Biochemist: The target is a bacteriophage-related protein from Burkholderiales, possibly a single domain of it: MITLSVPVRNGRLAVIGQALDAGAAGGLLRLYSAPRPDIGQALAEQVLLAEVRLPQPCMGSLEGGRLVFAPIGQALCRRSGVAAWARLCNSDGRWVADLDAGLPESGAEVELSKLQVFAGGAVNVELAELTE

The starting minibinder is: MSEDEKEKEEYLEMFQEALEYAEEQGADEDLVDAIKDNRKFLKENWSELKDNGELEELLEALERIMRRIEEKAEQ

The two are predicted to dock like this:
Amino acid sequence: MITLSVPVRNGRLAVIGQALDAGAAGGLLRLYSAPRPDIGQALAEQVLLAEVRLPQPCMGSLEGGRLVFAPIGQALCRRSGVAAWARLCNSDGRWVADLDAGLPESGAEVELSKLQVFAGGAVNVELAELTE
Amino acid sequence: MSEDEKEKEEYLEMFQEALEYAEEQGADEDLVDAIKDNRKFLKENWSELKDNGELEELLEALERIMRRIEEKAEQ
């Protein structure tokens, strides 16, 4: 198990932010129902509940091995269900990273105002962050 | 029919009426589909939504959809 310096950890997180920012438009945050897929596993029963465009630049702060996204705000919901995880995609919708989603006290990378969502409704992304 | 089942049927009828109104107004397919999703989710998850206090949030979602239908009808 290698141990990385803070500058190197920040640099790795910056690559993620740059991938999300690379297109003409910002990247995407997509909220899904359970289960979160394993690496290499195609989506099957997961329901795409909401999609919101990330700010560009998407990085709010990056220090101490922690990337906090710039404010994302309200996601409009397409389908009803219980949000469990999120996918970060570049502007073309291609997969960049999968994150846990939960309420603020859950320890998830994406913090939501509520987990039960309904088609036509909305949910706030209260905070999104990545830690190395 | 129990009071709980009667209440469930009243909610389902409300969403059915909203769906019929949306179709009568020629609402966009995405708005019609949202109402269908709401009604199906309600039907399949009634007890859980009631026990968790989520019925108000579901009704708020329907109100948002209806507002969008009214806004587009005025264009």
């Amino acid at each position: 198990m290698i141990t990385l310096s803070v500058p190197v950890r920040n640099g790795r997180l910056a690559v993620i932010g740059q991938a999300l920012d690379a297109g003409a438009a910002g990247g995407l945050l997509r909220l899904y129902s359970a289960p979160r897929p394993d690496i290499g596993q195609a989506l099957a029963e997961q329901v795409l509940l909401a999609e919101v465009r990330l700010p560009q630049p998407c990085m709010g702060s990056l220090e101490g091995g922690r990337l906090v996204f710039a404010p994302i705000g309200q996601a409009l919901c397409r389908r009803s269900g219980v949000a469990a995880w999120a996918r970060l995609c570049n502007s073309d919708g291609r997969w960049v990273a999968d994150l846990d989603a939960g309420l603020p006290e859950s320890g998830a990378e994406v913090e939501l105002s509520k987990l039960q969502v309904f088609a036509g409704g909305a949910v706030n992304v209260e905070l999104a962050e990545l830690t190395e | 029919m129990s009071e709980d089942e009667k209440e469930k049927e009243e909610y389902l009828e409300m969403f059915q009426e909203a769906l019929e109104y949306a179709e009568e107004q020629g609402a966009d397919e995405d708005l019609v589909d949202a109402i269908k999703d709401n009604r199906k989710f309600l039907k399949e998850n009634w007890s859980e939504l009631k026990d968790n206090g989520e019925l108000e949030e579901l009704l708020e979602a329907l109100e948002r959809i209806m507002r969008r239908i009214e806004e587009k009808a005025e264009q």

Structural biologist: All the structures and binding effects we discuss are computed predictions, not measurements.

Biochemist: The first step puts N38T and E54I into the binder. What happens?

Structural biologist: Predicted binding is far weaker. In the starting binder, Asn38 on helix 2 hydrogen-bonds to the backbone of target Ala119, and Glu54 on helix 3 rests against target Gln116. The variant cannot be placed reliably on the target. Threonine may be too short to reach that backbone, but either mutation could be responsible.

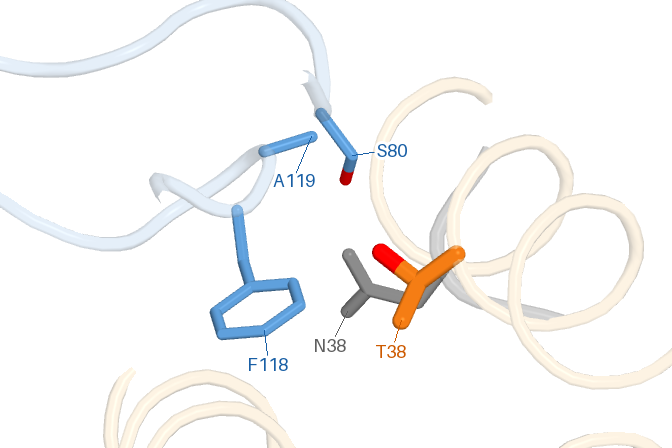
N38T overlaid on the earlier pose near target Ser80, Phe118 and Ala119, with the old side chain gray, the new one orange and target residues blue. Throughout, dashed lines are the polar contacts of just the one model drawn; some don't hold up in repeat predictions, and the text doesn't count them.

Biochemist: What about A34W with L49T, both on helix 2?

Structural biologist: That ranks far below the start. Binder Ala34 originally touches target Ala119, and binder Leu49 meets target Phe118. With no trustworthy pose for the variant, I can only suggest that tryptophan crowds the interface or that threonine covers the aromatic ring poorly.

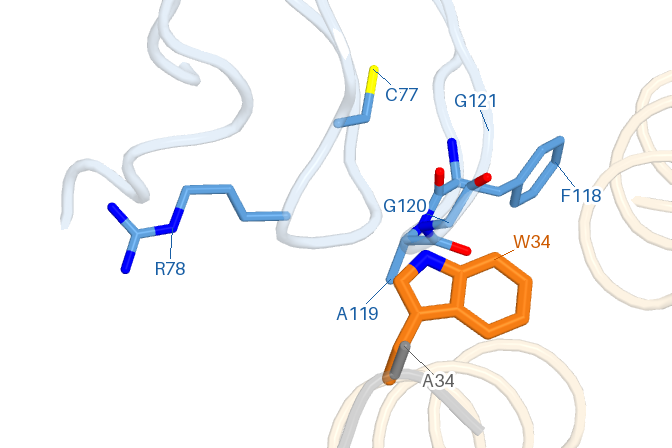
A34W overlaid on the earlier pose, near target Arg78, Ala119 and Gly120.

Biochemist: And E57K with L58A, on helix 3?

Structural biologist: Together they are predicted to diminish binding greatly. Both positions still touch target Phe118, but the salt bridge from binder Glu57 to target Lys114 disappears. Lysine brings a like charge, and alanine probably buries less of the ring. New contacts elsewhere, including a hydrogen bond from binder Asn38 to target Ser80, do not compensate.

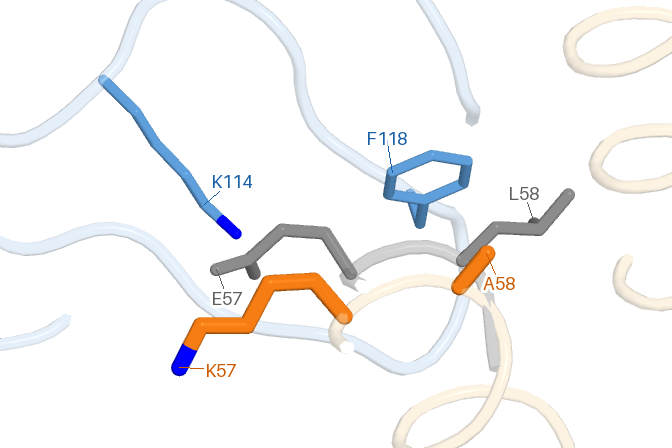
E57K and L58A with target Lys114 and Phe118.

Biochemist: How does L58K with R64Q fare?

Structural biologist: It ranks much lower than the start, where binder Leu58 lies against target Phe118 and binder Arg64 against target Gly121. The new arrangement is uncertain. Burying a lysine charge in place of leucine is a plausible cost, though losing the arginine may matter too.

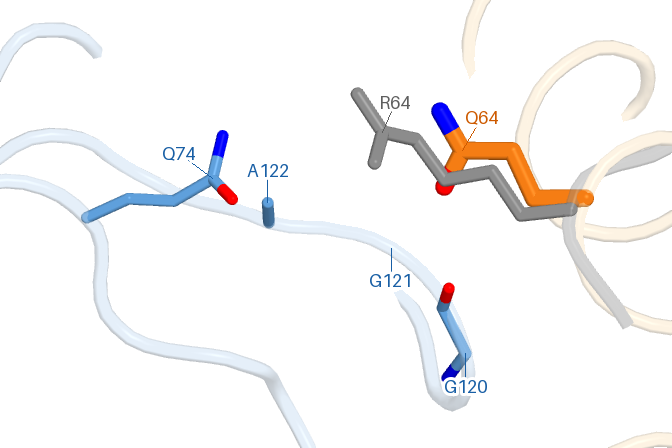
R64Q overlaid on the earlier pose, near target Gln74, Gly121 and Ala122.

Biochemist: What do E57D and I69V do?

Structural biologist: Predicted binding is stronger, and this becomes the current lead. Binder Asp57 keeps the salt bridge to target Lys114 and the contact with target Phe118, and now also nestles against that lysine. Binder Leu49 gains contact with target Gln116, and binder Glu54 with target Phe118. The shorter acid may let the surfaces settle closer. Binder position 69, on helix 3, has no lasting target contact before or after, but could contribute indirectly.

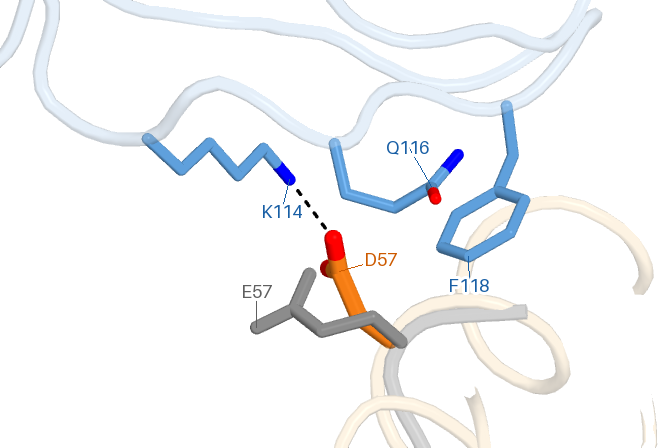
E57D with target Lys114, Gln116 and Phe118.

Biochemist: Building on that, what comes of D37Q and L58F?

Structural biologist: The design ranks far lower. In the current lead, Asp37 on helix 2 forms a salt bridge with target Arg79 and hydrogen-bonds to target Ser80, including its backbone. The variant has no dependable pose. Neutral glutamine cannot replace that charge pairing, and a phenylalanine at binder position 58 might crowd target Phe118.

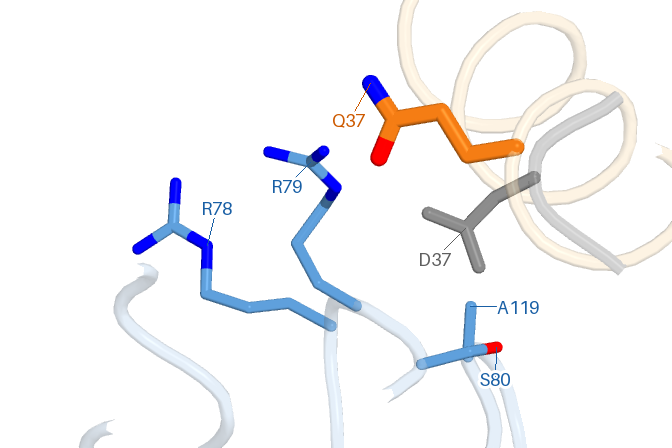
D37Q overlaid on the earlier pose, near target Arg79, Ser80 and Ala119.

Biochemist: Suppose the mutations are E54M and D57Y.

Structural biologist: Then predicted binding is much weaker. Both new side chains keep their target neighbours, but tyrosine cannot form the salt bridge to target Lys114. Binder Asp37 also loses its close fit against target Arg79 and Ser80, and its bond to the Ser80 backbone. That suggests the disturbance spreads across the interface.

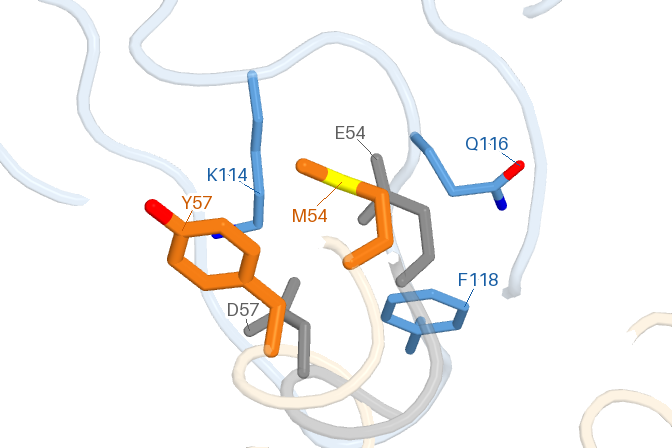
D57Y and E54M with target Lys114, Gln116 and Phe118.

Biochemist: Where does D57P with L58F land?

Structural biologist: Far lower than the current lead, with no reliable placement on the target. Proline removes the acid that pairs with target Lys114 and probably distorts binder helix 3. Its effect cannot be separated from that of replacing the leucine beside target Phe118.

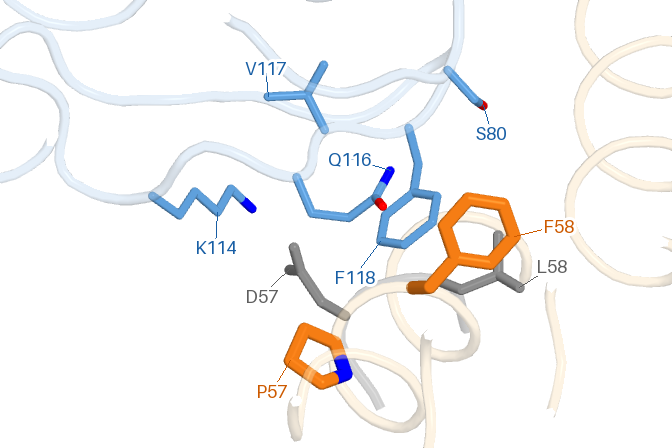
D57P and L58F overlaid on the earlier pose, near target Lys114, Gln116 and Phe118.

Biochemist: On helix 2, what about A34I and F41N?

Structural biologist: They are predicted to diminish binding sharply. Binder Ile34 still touches target Ala119. However, binder Phe41 spans target Ser80, Gly81, Gln116 and Phe118, whereas asparagine only grazes Phe118. Binder Asp37 also loses its salt bridge and backbone hydrogen bond, so the ring may help seat its polar neighbour.

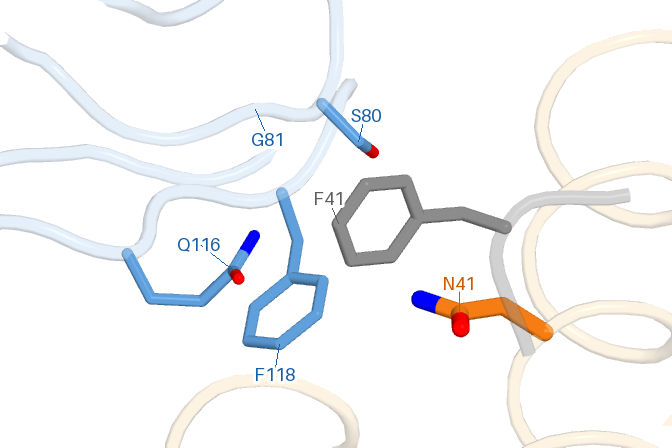
F41N with target Ser80, Gly81, Gln116 and Phe118.

Biochemist: And A34R paired with E54M?

Structural biologist: That ranks much lower, and its contacts cannot be read with confidence. Arginine replaces a small residue beside target Ala119 and might be repelled by target Arg78. Methionine removes a charge beside target Gln116 and Phe118, which could also count.

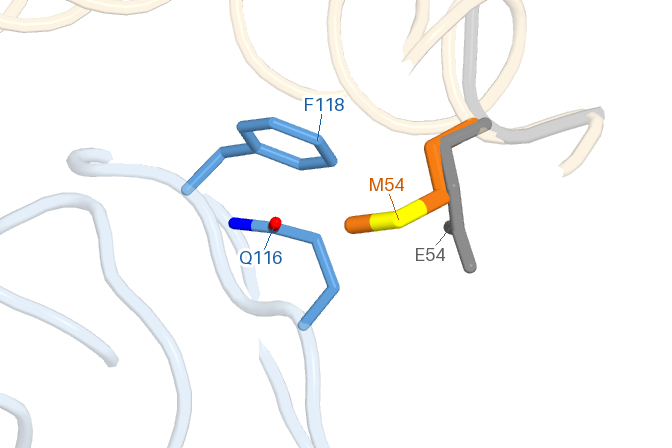
E54M overlaid on the earlier pose, near target Gln116 and Phe118.

Biochemist: What is the result of E54N with A61K?

Structural biologist: Predicted binding is far weaker. Binder Ala61, on helix 3, skims the target stretch from Phe118 to Gly121, where a long, charged lysine may not fit. Asparagine also shortens the side chain facing target Gln116 and Phe118. No clear pose emerges to distinguish these explanations.

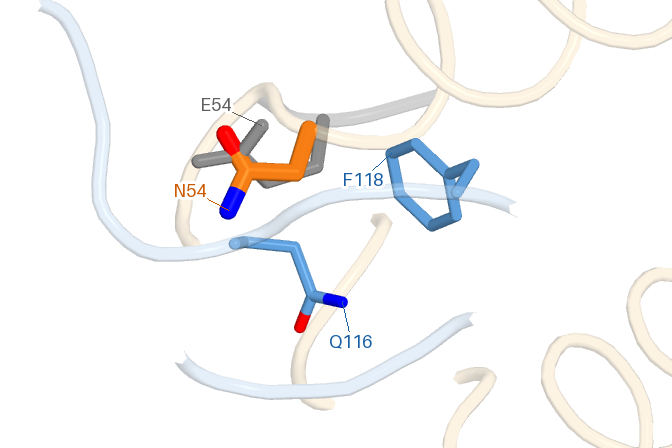
E54N overlaid on the earlier pose, near target Gln116 and Phe118.

Biochemist: How about F41L and L58Y?

Structural biologist: This step ranks far below the current lead and leaves the binding geometry unresolved. Both original residues touch target Phe118. Removing a ring on one side and adding one on the other probably spoils the fit around it.

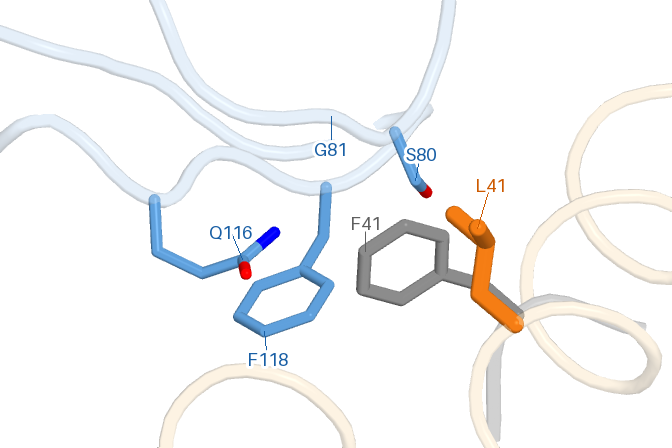
F41L overlaid on the earlier pose, near target Ser80, Gly81, Gln116 and Phe118.

Biochemist: What happens with A34L and E48R?

Structural biologist: They are predicted to boost binding, and both join the current lead. Where alanine meets only target Ala119, binder Leu34 also reaches target Arg78 and Gly120. Binder Arg48, on helix 2, hydrogen-bonds to target Gln116, whereas the glutamate has no persistent contact. Longer reach at either position may explain the gain, even as binder Asp37 sits less closely on target Ser80 and binder Glu54 leaves target Phe118.

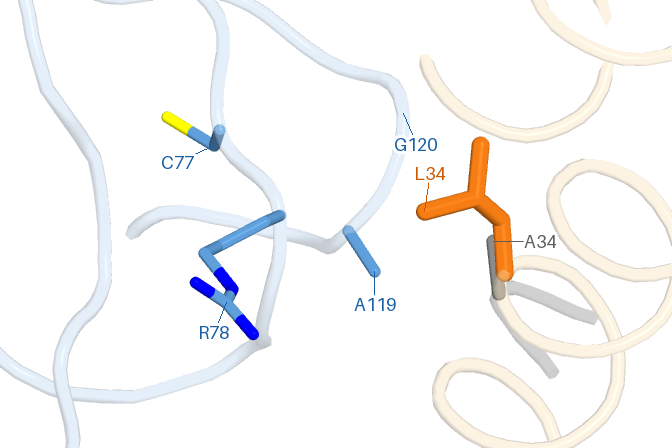
A34L with target Cys77, Arg78, Ala119 and Gly120.

Biochemist: From there, what do F41Y and I65F give?

Structural biologist: Weaker predicted binding. Binder Tyr41 keeps the ring's contacts and adds a hydrogen bond to target Gln116. On helix 3, binder Phe65 touches target Ala119 as well as the Gly120 that isoleucine meets. Binder Leu34 loses both of those residues, so the bulkier Phe65 may be displacing it.

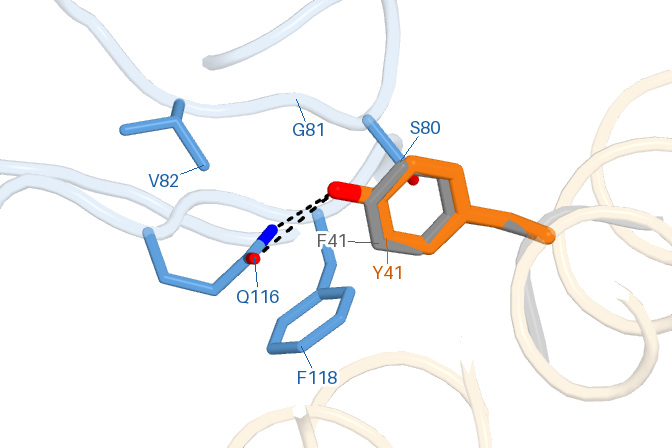
F41Y with target Ser80, Gly81, Gln116 and Phe118.

Biochemist: And N38L with I65H?

Structural biologist: That ranks far lower, without a credible bound arrangement. Leucine's side chain cannot make the hydrogen bond from binder Asn38 to the target Ala119 backbone, which is a likely cost. Histidine also puts a polar ring where isoleucine meets target Gly120.

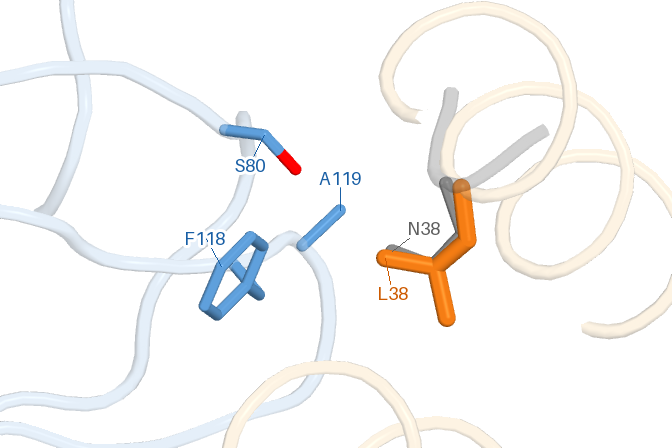
N38L overlaid on the earlier pose, near target Ser80, Phe118 and Ala119.

Biochemist: How do D37T and R48A compare with the current lead?

Structural biologist: Predicted binding is much weaker. Binder Thr37 merely brushes target Ala119, losing the salt bridge to target Arg79 and the hydrogen bonds to target Ser80. Binder Ala48 gives up the bond to target Gln116. Stripping polar links from both places probably loosens helix 2, as binder Phe41 also parts from target Gly81 and binder Leu49 from target Gln116.

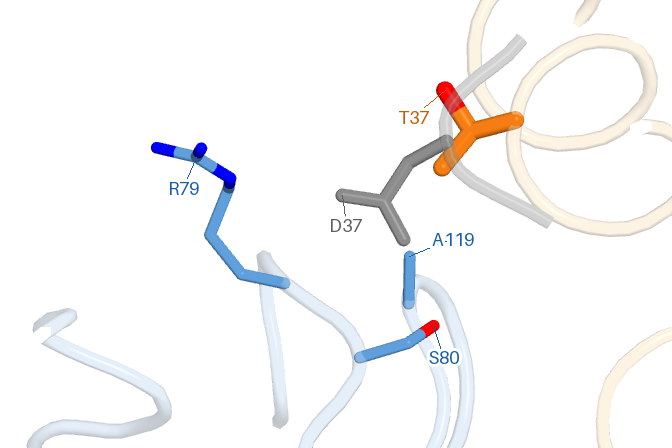
D37T with target Arg79, Ser80 and Ala119.

Biochemist: What about F41Y with I65T?

Structural biologist: It ranks higher and becomes the current lead. Binder Tyr41 again adds a hydrogen bond to target Gln116, and binder Glu54 regains target Phe118. Binder Thr65 only lightly touches target Ala119 and Gly120, and binder Leu34 keeps its contacts. This design differs from the F41Y and I65F variant only at position 65, so threonine is favored over phenylalanine there, perhaps because it leaves Leu34 room. The tyrosine's own contribution is not isolated.

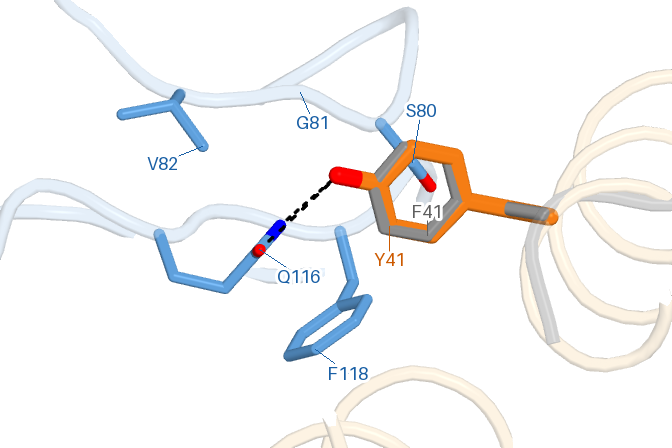
F41Y with target Ser80, Gly81, Gln116 and Phe118.

Biochemist: What follows from N38V and A61S?

Structural biologist: They are predicted to diminish binding greatly, and the pose becomes uncertain. Valine lacks the amide that bonds to the target Ala119 backbone. Serine adds a hydroxyl near target Phe118 through Gly121, where it may lack a partner.

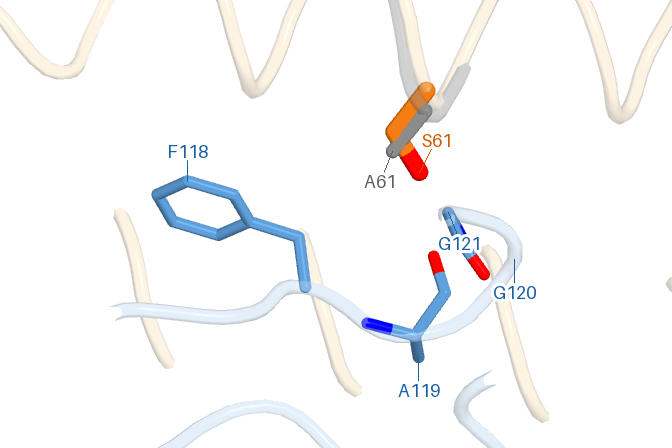
A61S overlaid on the earlier pose, near target Phe118, Ala119, Gly120 and Gly121.

Biochemist: And A61L with R64T?

Structural biologist: The pair ranks far lower, with no convincing pose. Leucine may be too large where binder Ala61 skims the target, and threonine may fall short of target Gly121, which binder Arg64 reaches.

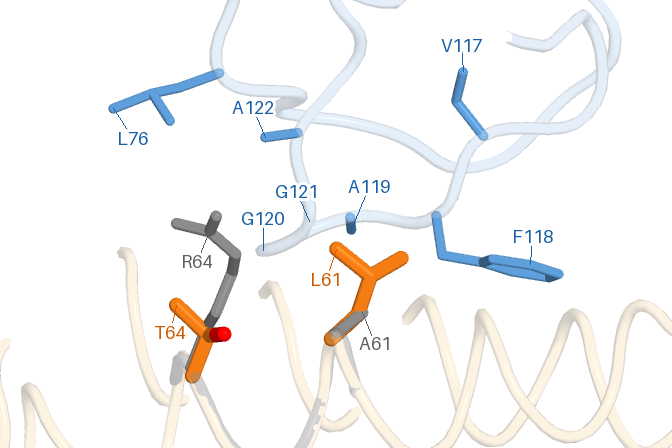
A61L and R64T overlaid on the earlier pose, near target Phe118, Gly120 and Gly121.

Biochemist: Which design is best overall?

Structural biologist: The one carrying A34L, F41Y, E48R, E57D, I65T and I69V. It ranks far higher than the start, and its interface is predicted with confidence: MSEDEKEKEEYLEMFQEALEYAEEQGADEDLVDLIKDNRKYLKENWSRLKDNGELEDLLEALERTMRRVEEKAEQ

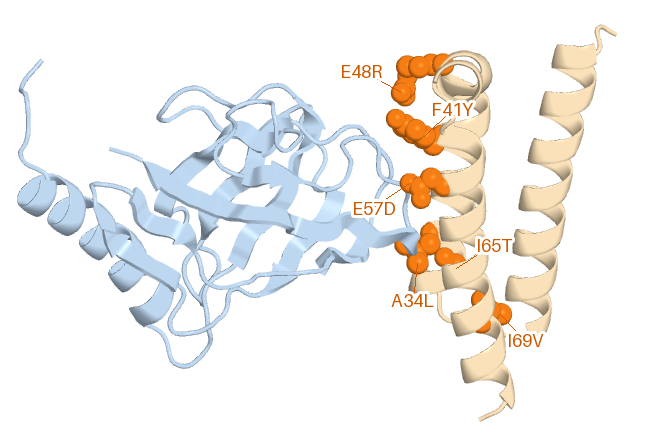
The whole final complex, with the target pale blue, the binder pale orange and side chains that differ from the start as orange spheres.

Biochemist: So what does this target want from a binder?

Structural biologist: The predictions favor a close fit around target Phe118, flanked by acids. On the binder, that means an aromatic ring at 41 and leucines at 49 and 58, with Glu54 alongside. Binder Asp37 pairs with target Arg79 and Ser80, while an acid at binder 57, aspartate in the best design, pairs with target Lys114. Binder Asn38 supplies an amide for the target Ala119 backbone. The best design also offers Tyr41 and Arg48 as hydrogen-bond partners for target Gln116, lays Leu34 across target Arg78, Ala119 and Gly120, and keeps Arg64 against target Gly121.

Because the mutations come in pairs, most single-position preferences remain inferences. Within that limit, the predictions favor keeping binder position 61 as alanine and avoiding rings at 65. They disfavor removing either flanking acid, the amide at 38 or the ring at 41, replacing Leu58, and putting tryptophan or arginine at 34.